A lone tryptophan, set in a helix beside an arginine, marks this binding site on ThiS, a thiamine biosynthesis protein from Mycobacteriaceae. Nearby lie a charged loop and largely hydrophobic strands. The binder is a 126-residue nanobody.

Target sequence: MSAGDDAERSDEEERRMIVRVNADDLEVDDQTTIATLLQSLGYPDRGIAVAIDQAVVPRSGWTTTLSDGAQIEVVTAVQGG

Starting binder: QVQLVESGGGLVQPGGSLRLSCAASGFTDFNIIFSLMGWFRQAPGQGLEAVAAIDLRSGDRYYADSVKGRFTISRDNSKNTLYLQMNSLRAEDTAVYYCAASEYTEGDPFIDFDYWGQGTLVTVSS

Modelled complex:
């Protein structure tokens, strides 16, 4: 078998992962953070809490990249967002 | 060091009442440091739920539909303490309750919960 068939695909070209945000599974790139995810989904700029795998993540932890298979809960405490 | 410490949890029968307290320390006045405070809860094996919040600047108060008319959020500025009065408690209110606060920062477009307490357990069981 020719090794050239596998060389046409780049495992490094785009790194994707699946995360669950509330009830929805989303495909995102592997550089996605909580902060970039919330912005892309259009969440309001205040009154938000986040948990990953049922553990609260304070805002200071929102700049770390997500892991594949993460269960993310986004909870709003105020209306009008 | 800013700290939030919850207290007042315990075992109570359905229909009963509890008052949770969240003492904030590490500063003189939590109204200067925080813009938003609130209560969240998490039942065993369940997701995080927002319960109530208060905007410390405006005084506006927010409640989840599941607790409206039964729970009241309030504050005592002289004690830097946030309260949650829980009346007419039900089995589904069983959870660990967390106090949380959002730091005020002029010009910051993201004012989200930065500080969290360790939680206090409320069990509603007959």
């Amino acid at each position: 078998m020719s090794a050239g068939d596998d060389a046409e695909r780049s495992d490094e070209e785009e790194r994707r992962m699946i995360v669950r945000v509330n009830a929805d599974d989303l495909e995102v790139d592997d550089q996605t953070t909580i902060a970039t995810l919330l912005q892309s989904l259009g969440y309001p700029d205040r009154g938000i809490a986040v948990a990953i795998d049922q553990a609260v993540v304070p805002r200071s932890g929102w700049t770390t990249t997500l892991s594949d298979g993460a269960q993310i809960e986004v909870v709003t405490a105020v209306q009008g967002g | 060091q800013v700290q939030l410490v919850e207290s007042g949890g315990g075992l109570v029968q359905p229909g009963g009442s509890l008052r949770l307290s969240c003492a904030a320390s590490g500063f003189t006045d939590f109204n200067i440091i925080f813009s938003l405070m609130g209560w969240f809860r998490q039942a065993p094996g369940q997701g995080l739920e927002a319960v109530a919040a208060i905007d410390l600047r405006s005084g506006d108060r927010y409640y989840a539909d599941s607790v409206k008319g039964r729970f009241t959020i309030s504050r005592d500025n002289s004690k830097n303490t946030l309260y949650l009065q829980m009346n007419s408690l039900r089995a589904e209110d069983t959870a660990v309750y967390y106090c949380a606060a959002s730091e005020y920062t002029e010009g910051d477009p993201f004012i989200d919960f930065d500080y969290w307490g360790q939680g206090t357990l409320v069990t509603v069981s007959s």

All structures and binding outcomes here are computed, not measured in the lab. Each round makes substitutions in the baseline, the best binder so far. Numbering runs sequentially along each chain, not by an antibody scheme.

## Round 1: CDR1

With Phe30 to Pro and Ile33 to Val, does the binder hold on as well as before?

Prediction: Yes, about as well. Neither position makes steady contact with the target, before or after, which probably explains the tolerance. The baseline stays.

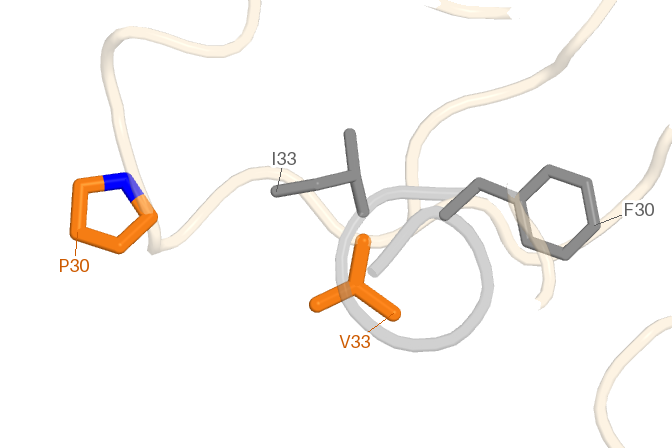
Phe30 to Pro and Ile33 to Val, overlaid on the new pose, with old side chains gray, new ones orange and no target residue (blue elsewhere) near enough to draw. Throughout, dashed lines are the polar contacts of just the one model drawn; the text follows the consensus of the predictions, so the two can differ.

## Round 2: Position 110

What is the expected outcome of Phe110 to Asp?

Prediction: Likely comparable binding. The ring lies against target Gln39 and Asp45, whereas aspartate only grazes Asp45 and Arg59. The ring seems dispensable here, but the substitution is not kept.

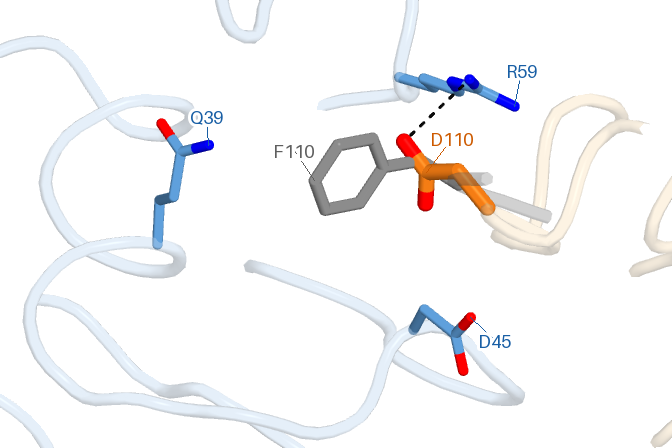
Phe110 to Asp, with target Gln39, Asp45 and Arg59.

## Round 3: CDR2 and CDR3

Is binding better or worse with Asp55 to Thr and Phe113 to Leu?

Prediction: Far worse. Binder Asp55 forms a salt bridge with target Arg46, and Phe113 rests on target Gly47, Ile48 and Ala77. The variant cannot be placed reliably, and either substitution could be responsible.

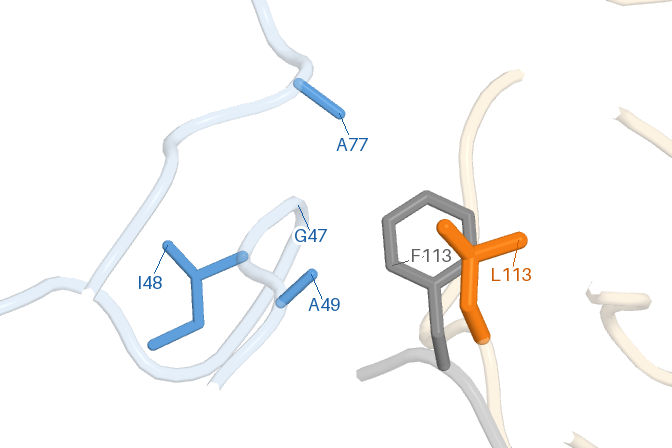
Phe113 to Leu, with target Gly47, Ile48, Ala49 and Ala77.

## Round 4: Positions 110 to 112

Do Phe110 to Gln, Ile111 to Gln and Asp112 to Trp keep, gain or lose binding?

Prediction: A likely gain, and all three enter the baseline. Where Asp112 meets target Arg59 and Trp62, tryptophan reaches target Ala35, Leu38, Ile48, Val50 and Trp62 and hydrogen-bonds to the Pro44 backbone. Gln110 makes only light contacts, and Gln111 retains a backbone bond to target Asp45. The added hydrophobic packing may help, though no substitution is tested alone.

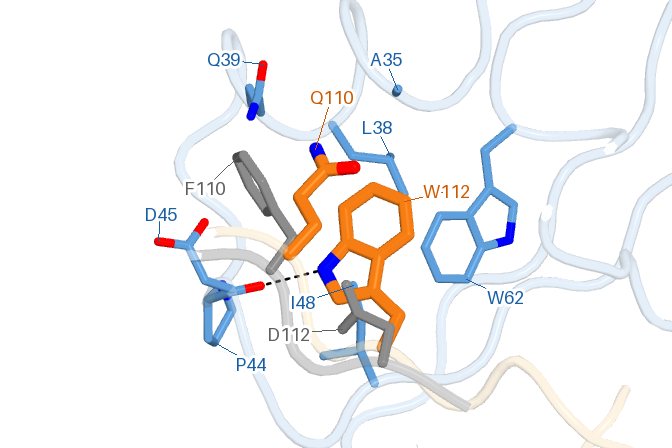
Asp112 to Trp and Phe110 to Gln, with target Leu38, Pro44, Ile48 and Trp62.

## Round 5: Positions 110, 112 and 113

Which way, if any, do Gln110 to Ile, Trp112 to Ala and Phe113 to Tyr move binding?

Prediction: Sharply downward. Ile110 meets target Trp62, but Ala112 cannot reach target Leu38 or Val50, and Tyr113 lacks phenylalanine's contact with target Ala77. Lost packing and a hydroxyl on a nonpolar patch are both plausible costs.

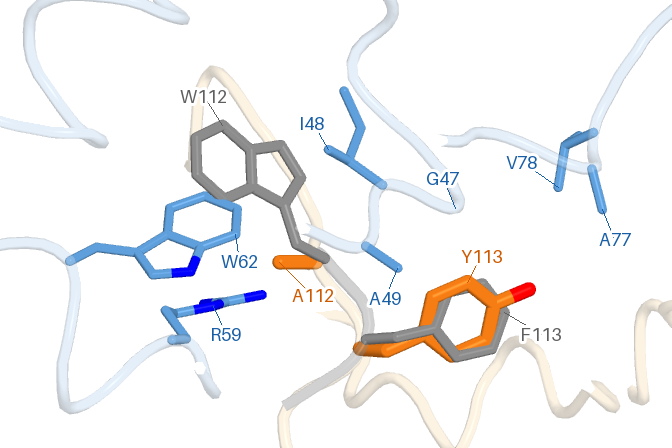
Trp112 to Ala and Phe113 to Tyr, with target Ile48, Trp62 and Ala77.

## Round 6: Positions 62, 109 and 113

With Tyr62 to Arg, Pro109 to Ser and Phe113 to His, does the nanobody bind less or more avidly?

Prediction: Far less avidly, with no dependable pose. In the baseline, binder Tyr62 leans on target Val78, Pro109 brushes target Asp45, and Phe113 covers target Ala49 and Ala77. Polar replacements may suit the hydrophobic spots poorly.

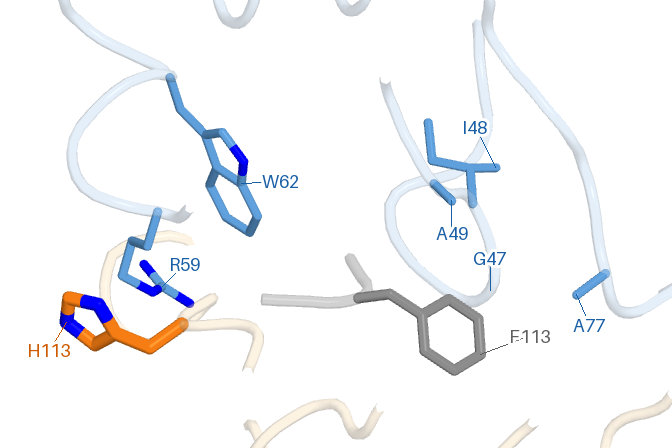
Phe113 to His, laid onto the earlier pose, with target Gly47, Ile48, Ala49 and Ala77.

## Round 7: CDR1 and CDR2

Does the binder hold on as well with Ser35 to Glu, Arg57 to Asp and Tyr62 to Ala?

Prediction: No, much less well. Ser35 only skims target Arg46, and Arg57 has no steady partner. Removing the ring that covers target Val78 could matter, as could the added negative charge, but the modelled pose is too uncertain to tell.

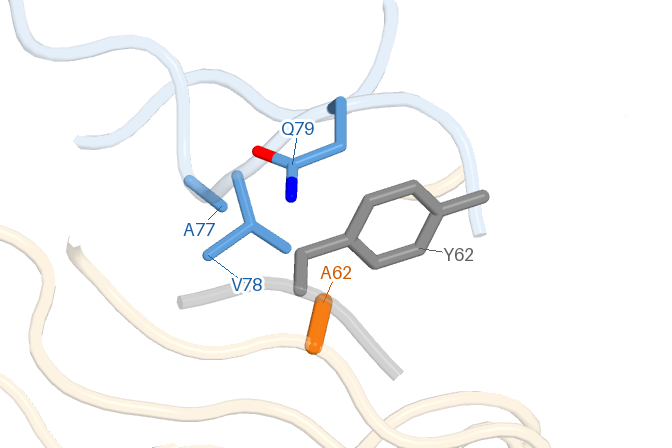
Tyr62 to Ala, with target Ala77, Val78 and Gln79.

## Round 8: Position 110

How is Gln110 to Asp expected to compare with the baseline?

Prediction: Binding is likely impaired. A lightly touching neutral side chain gives way to a negative charge near target Asp45, and binder Trp112 loses its contacts with target Ala35 and Pro44. Since round 2 tolerates aspartate, any repulsion seems to depend on the surrounding loop.

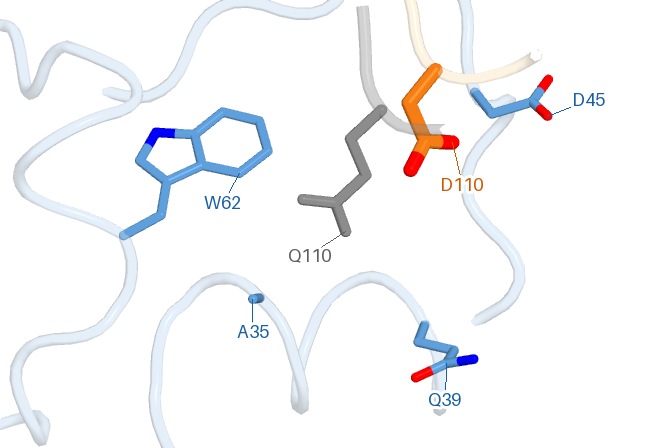
Gln110 to Asp, with target Ala35, Gln39, Asp45 and Trp62.

## Round 9: Position 110

Does the Gln110 to Leu variant bind better or worse?

Prediction: Better, and it becomes the baseline. Leucine settles against target Gln39, Asp45 and Trp62, which glutamine only brushes, and its backbone hydrogen-bonds to target Arg59. An uncharged, hydrophobic side chain apparently fits well alongside binder Trp112.

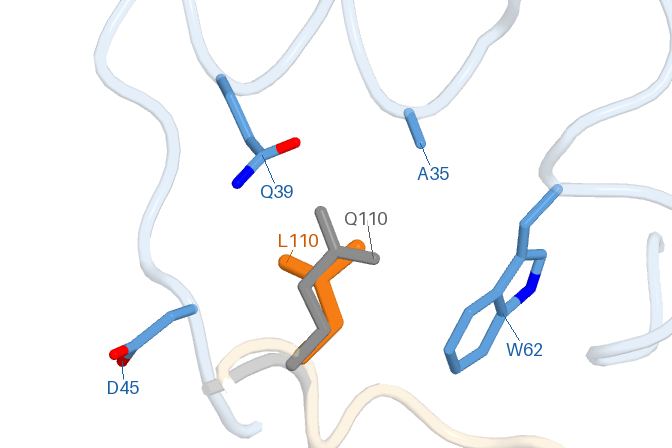
Gln110 to Leu, with target Ala35, Gln39, Asp45 and Trp62.

## Round 10: Positions 55, 110 and 113

Is binding kept, gained or lost with Asp55 to Trp, Leu110 to Val and Phe113 to Trp?

Prediction: A large loss is likely, and no reliable pose emerges. The substitutions remove the charge that pairs with target Arg46, shorten a side chain touching target Trp62 and enlarge the ring over target Ala49. Any of these could contribute.

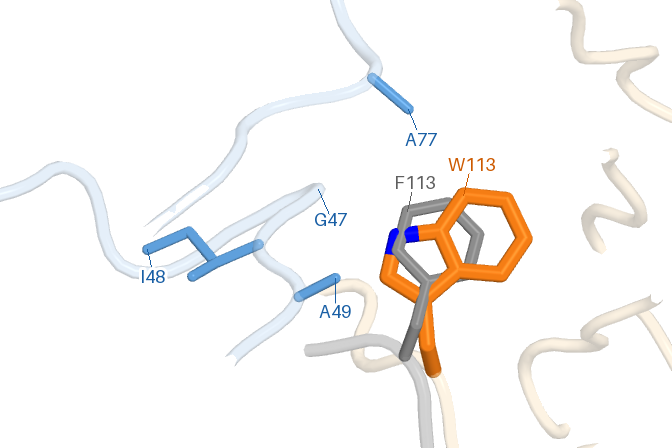
Phe113 to Trp, with target Gly47, Ile48, Ala49 and Ala77.

## Round 11: Positions 110 and 112

In what direction, if any, do Leu110 to Asp and Trp112 to Gly move binding?

Prediction: Upward, and both join the baseline. Each position gives up its packing, but binder Gln111 now nestles against target Pro44 and hydrogen-bonds to its backbone, while the binder's Pro109 backbone bonds to target Arg59. Glycine's flexibility may let the loop reseat, though the two substitutions are not separated.

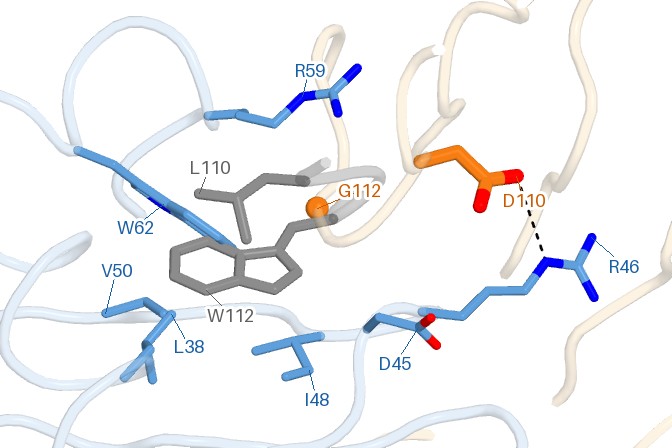
Trp112 to Gly and Leu110 to Asp, with target Asp45, Ile48, Arg59 and Trp62.

## Round 12: Positions 55, 110 and 111

Do Asp55 to Ser, Asp110 to Leu and Gln111 to Tyr make binding less or more avid?

Prediction: Far less avid. Ser55 loses the salt bridge to target Arg46, and Tyr111 lacks glutamine's hydrogen bonds to target Pro44, Gly47 and Ile48. New contacts from Leu110 to target Asp45 and Arg46 apparently cannot compensate.

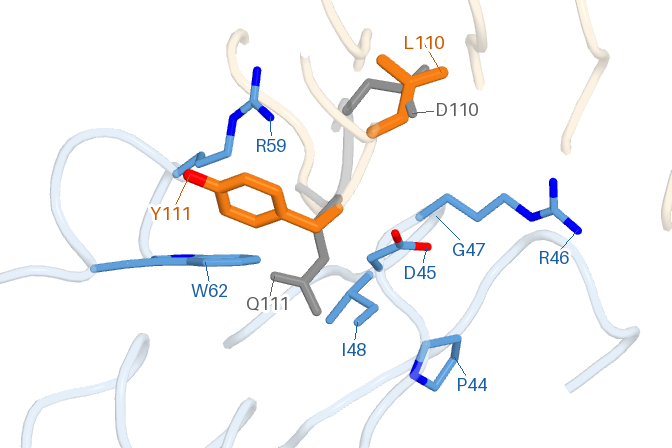
Gln111 to Tyr and Asp110 to Leu, with target Pro44, Asp45, Arg46 and Trp62.

## Round 13: Positions 111 to 113

After Gln111 to Ile, Gly112 to Tyr and Phe113 to Ala, does the binder hold on as well?

Prediction: No, far less well, and its placement is uncertain. Isoleucine cannot form glutamine's side-chain bond to target Pro44, tyrosine adds bulk, and alanine removes the ring over target Ala49. Their separate effects are unknown.

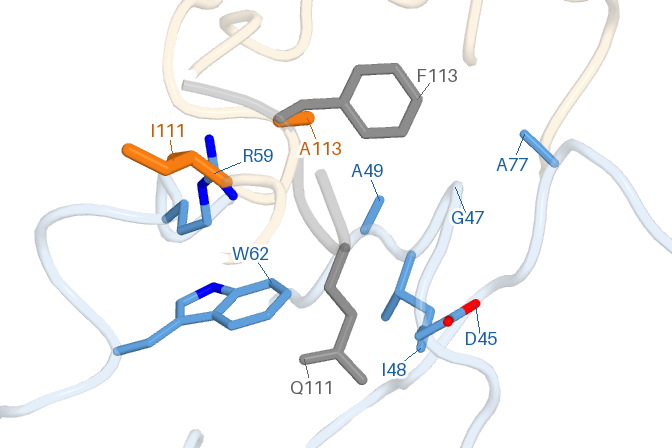
Gln111 to Ile and Phe113 to Ala, laid onto the earlier pose, with target Asp45, Ile48 and Ala49.

## Round 14: Position 112

What binding outcome is expected for Gly112 to Leu?

Prediction: Likely severely impaired. Leucine presses on target Ile48, Arg59 and Trp62, which glycine hardly reaches. However, binder Gln111 loses its hold on target Pro44, and Pro109 its bond to target Arg59. This loop arrangement seems to need the room glycine leaves.

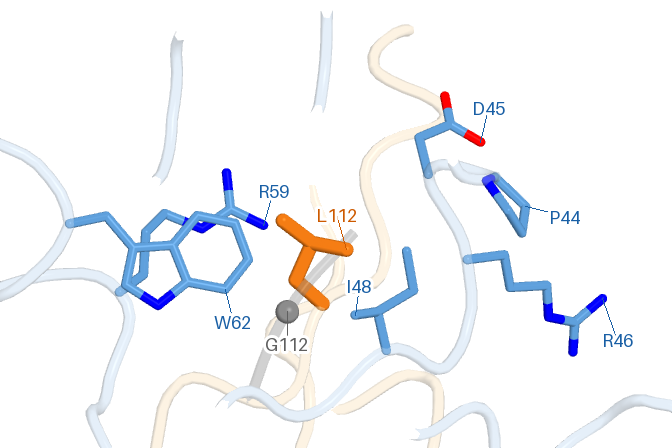
Gly112 to Leu, with target Pro44, Ile48, Arg59 and Trp62.

## Round 15: CDR1 and CDR3

With Leu36 to Val, Asp110 to Thr and Asp114 to Leu, does the variant bind the target better or worse than the baseline?

Prediction: Much worse. Val36 keeps target Val78 but no longer reaches Arg46, Thr110 makes little contact, and Leu114 trades a salt bridge with target Arg59 for packing. The bonds to target Pro44 and Arg59 lost in round 14 go too, so several causes are possible.

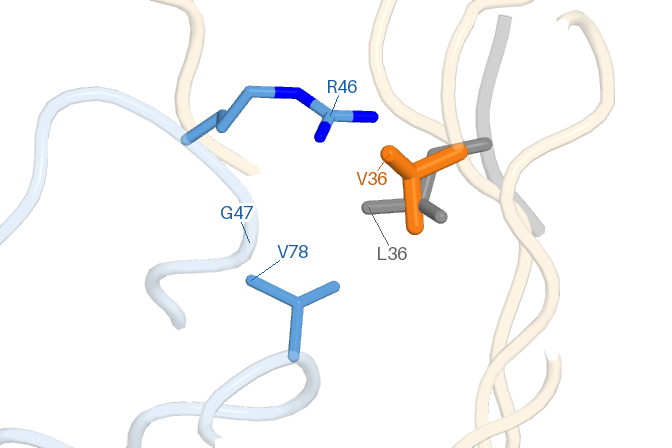
Leu36 to Val, with target Arg46, Gly47 and Val78.

## Round 16: Positions 102 and 112

Would Ser102 to Asp with Gly112 to Asp keep, gain or lose binding?

Prediction: Likely a large loss. Position 102 gains a glancing contact with target Arg46, and Asp112 bonds to the target's Gly47 and Ile48 backbone. Yet binder Gln111 and Pro109 again lose their bonds to target Pro44 and Arg59, suggesting a disturbance like leucine's.

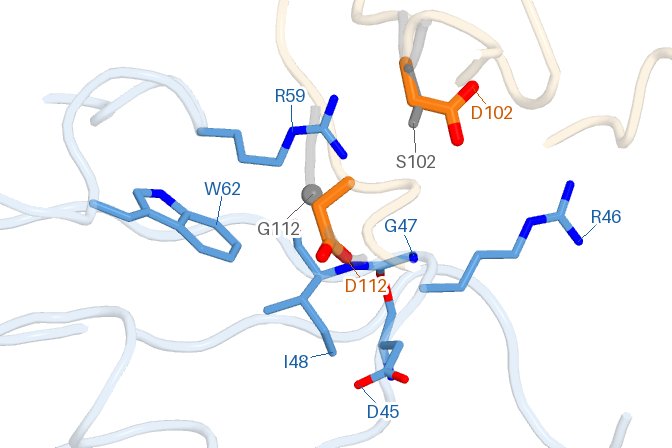
Gly112 to Asp and Ser102 to Asp, with target Arg46, Gly47, Ile48 and Arg59.

## Round 17: Position 62

Which way, if any, does binder Tyr62 to Phe move binding?

Prediction: It stays about where it is. Both rings rest on target Val78, so the hydroxyl appears unnecessary. The baseline keeps tyrosine.

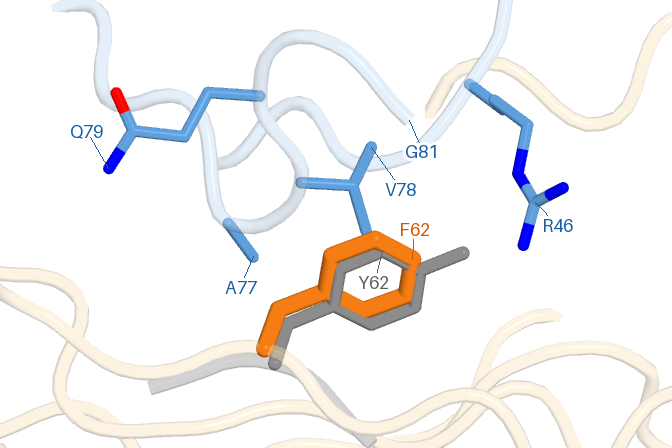
Tyr62 to Phe, with target Arg46, Ala77 and Val78.

## What does ThiS want from a binder?

The best design comes from round 11 and is predicted to bind far better than the start. Its net substitutions are Phe110 to Asp, Ile111 to Gln and Asp112 to Gly.

Final binder: QVQLVESGGGLVQPGGSLRLSCAASGFTDFNIIFSLMGWFRQAPGQGLEAVAAIDLRSGDRYYADSVKGRFTISRDNSKNTLYLQMNSLRAEDTAVYYCAASEYTEGDPDQGFDYWGQGTLVTVSS

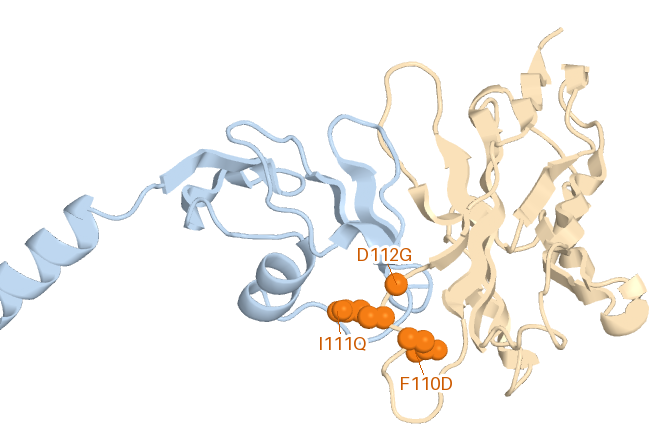
The final complex, target pale blue and binder pale orange, with side chains that differ from the start as orange spheres.

The predictions favor a CDR3 that hydrogen-bonds to the target backbone between Pro44 and Ile48, using Gln111 with Gly112 beside it. Trp112 with Leu110 offers a lower-ranked, hydrophobic alternative, in which Asp110 is best avoided.

The favored designs also keep Phe113 over target Ala49 and Ala77, an aromatic ring at binder position 62 and Leu36 against target Val78, and Asp55 paired with target Arg46. In the best, Asp114 pairs with target Arg59. Framework Phe40, Leu48 and Trp116 cover the target's hydrophobic strands, though they are never varied.

Every variant replacing Asp55 or Phe113 fares far worse, always alongside other substitutions, so keeping both is prudent. The predictions also argue against filling the space at Gly112 with leucine or aspartate, whose extra contacts come with the loss of neighboring hydrogen bonds.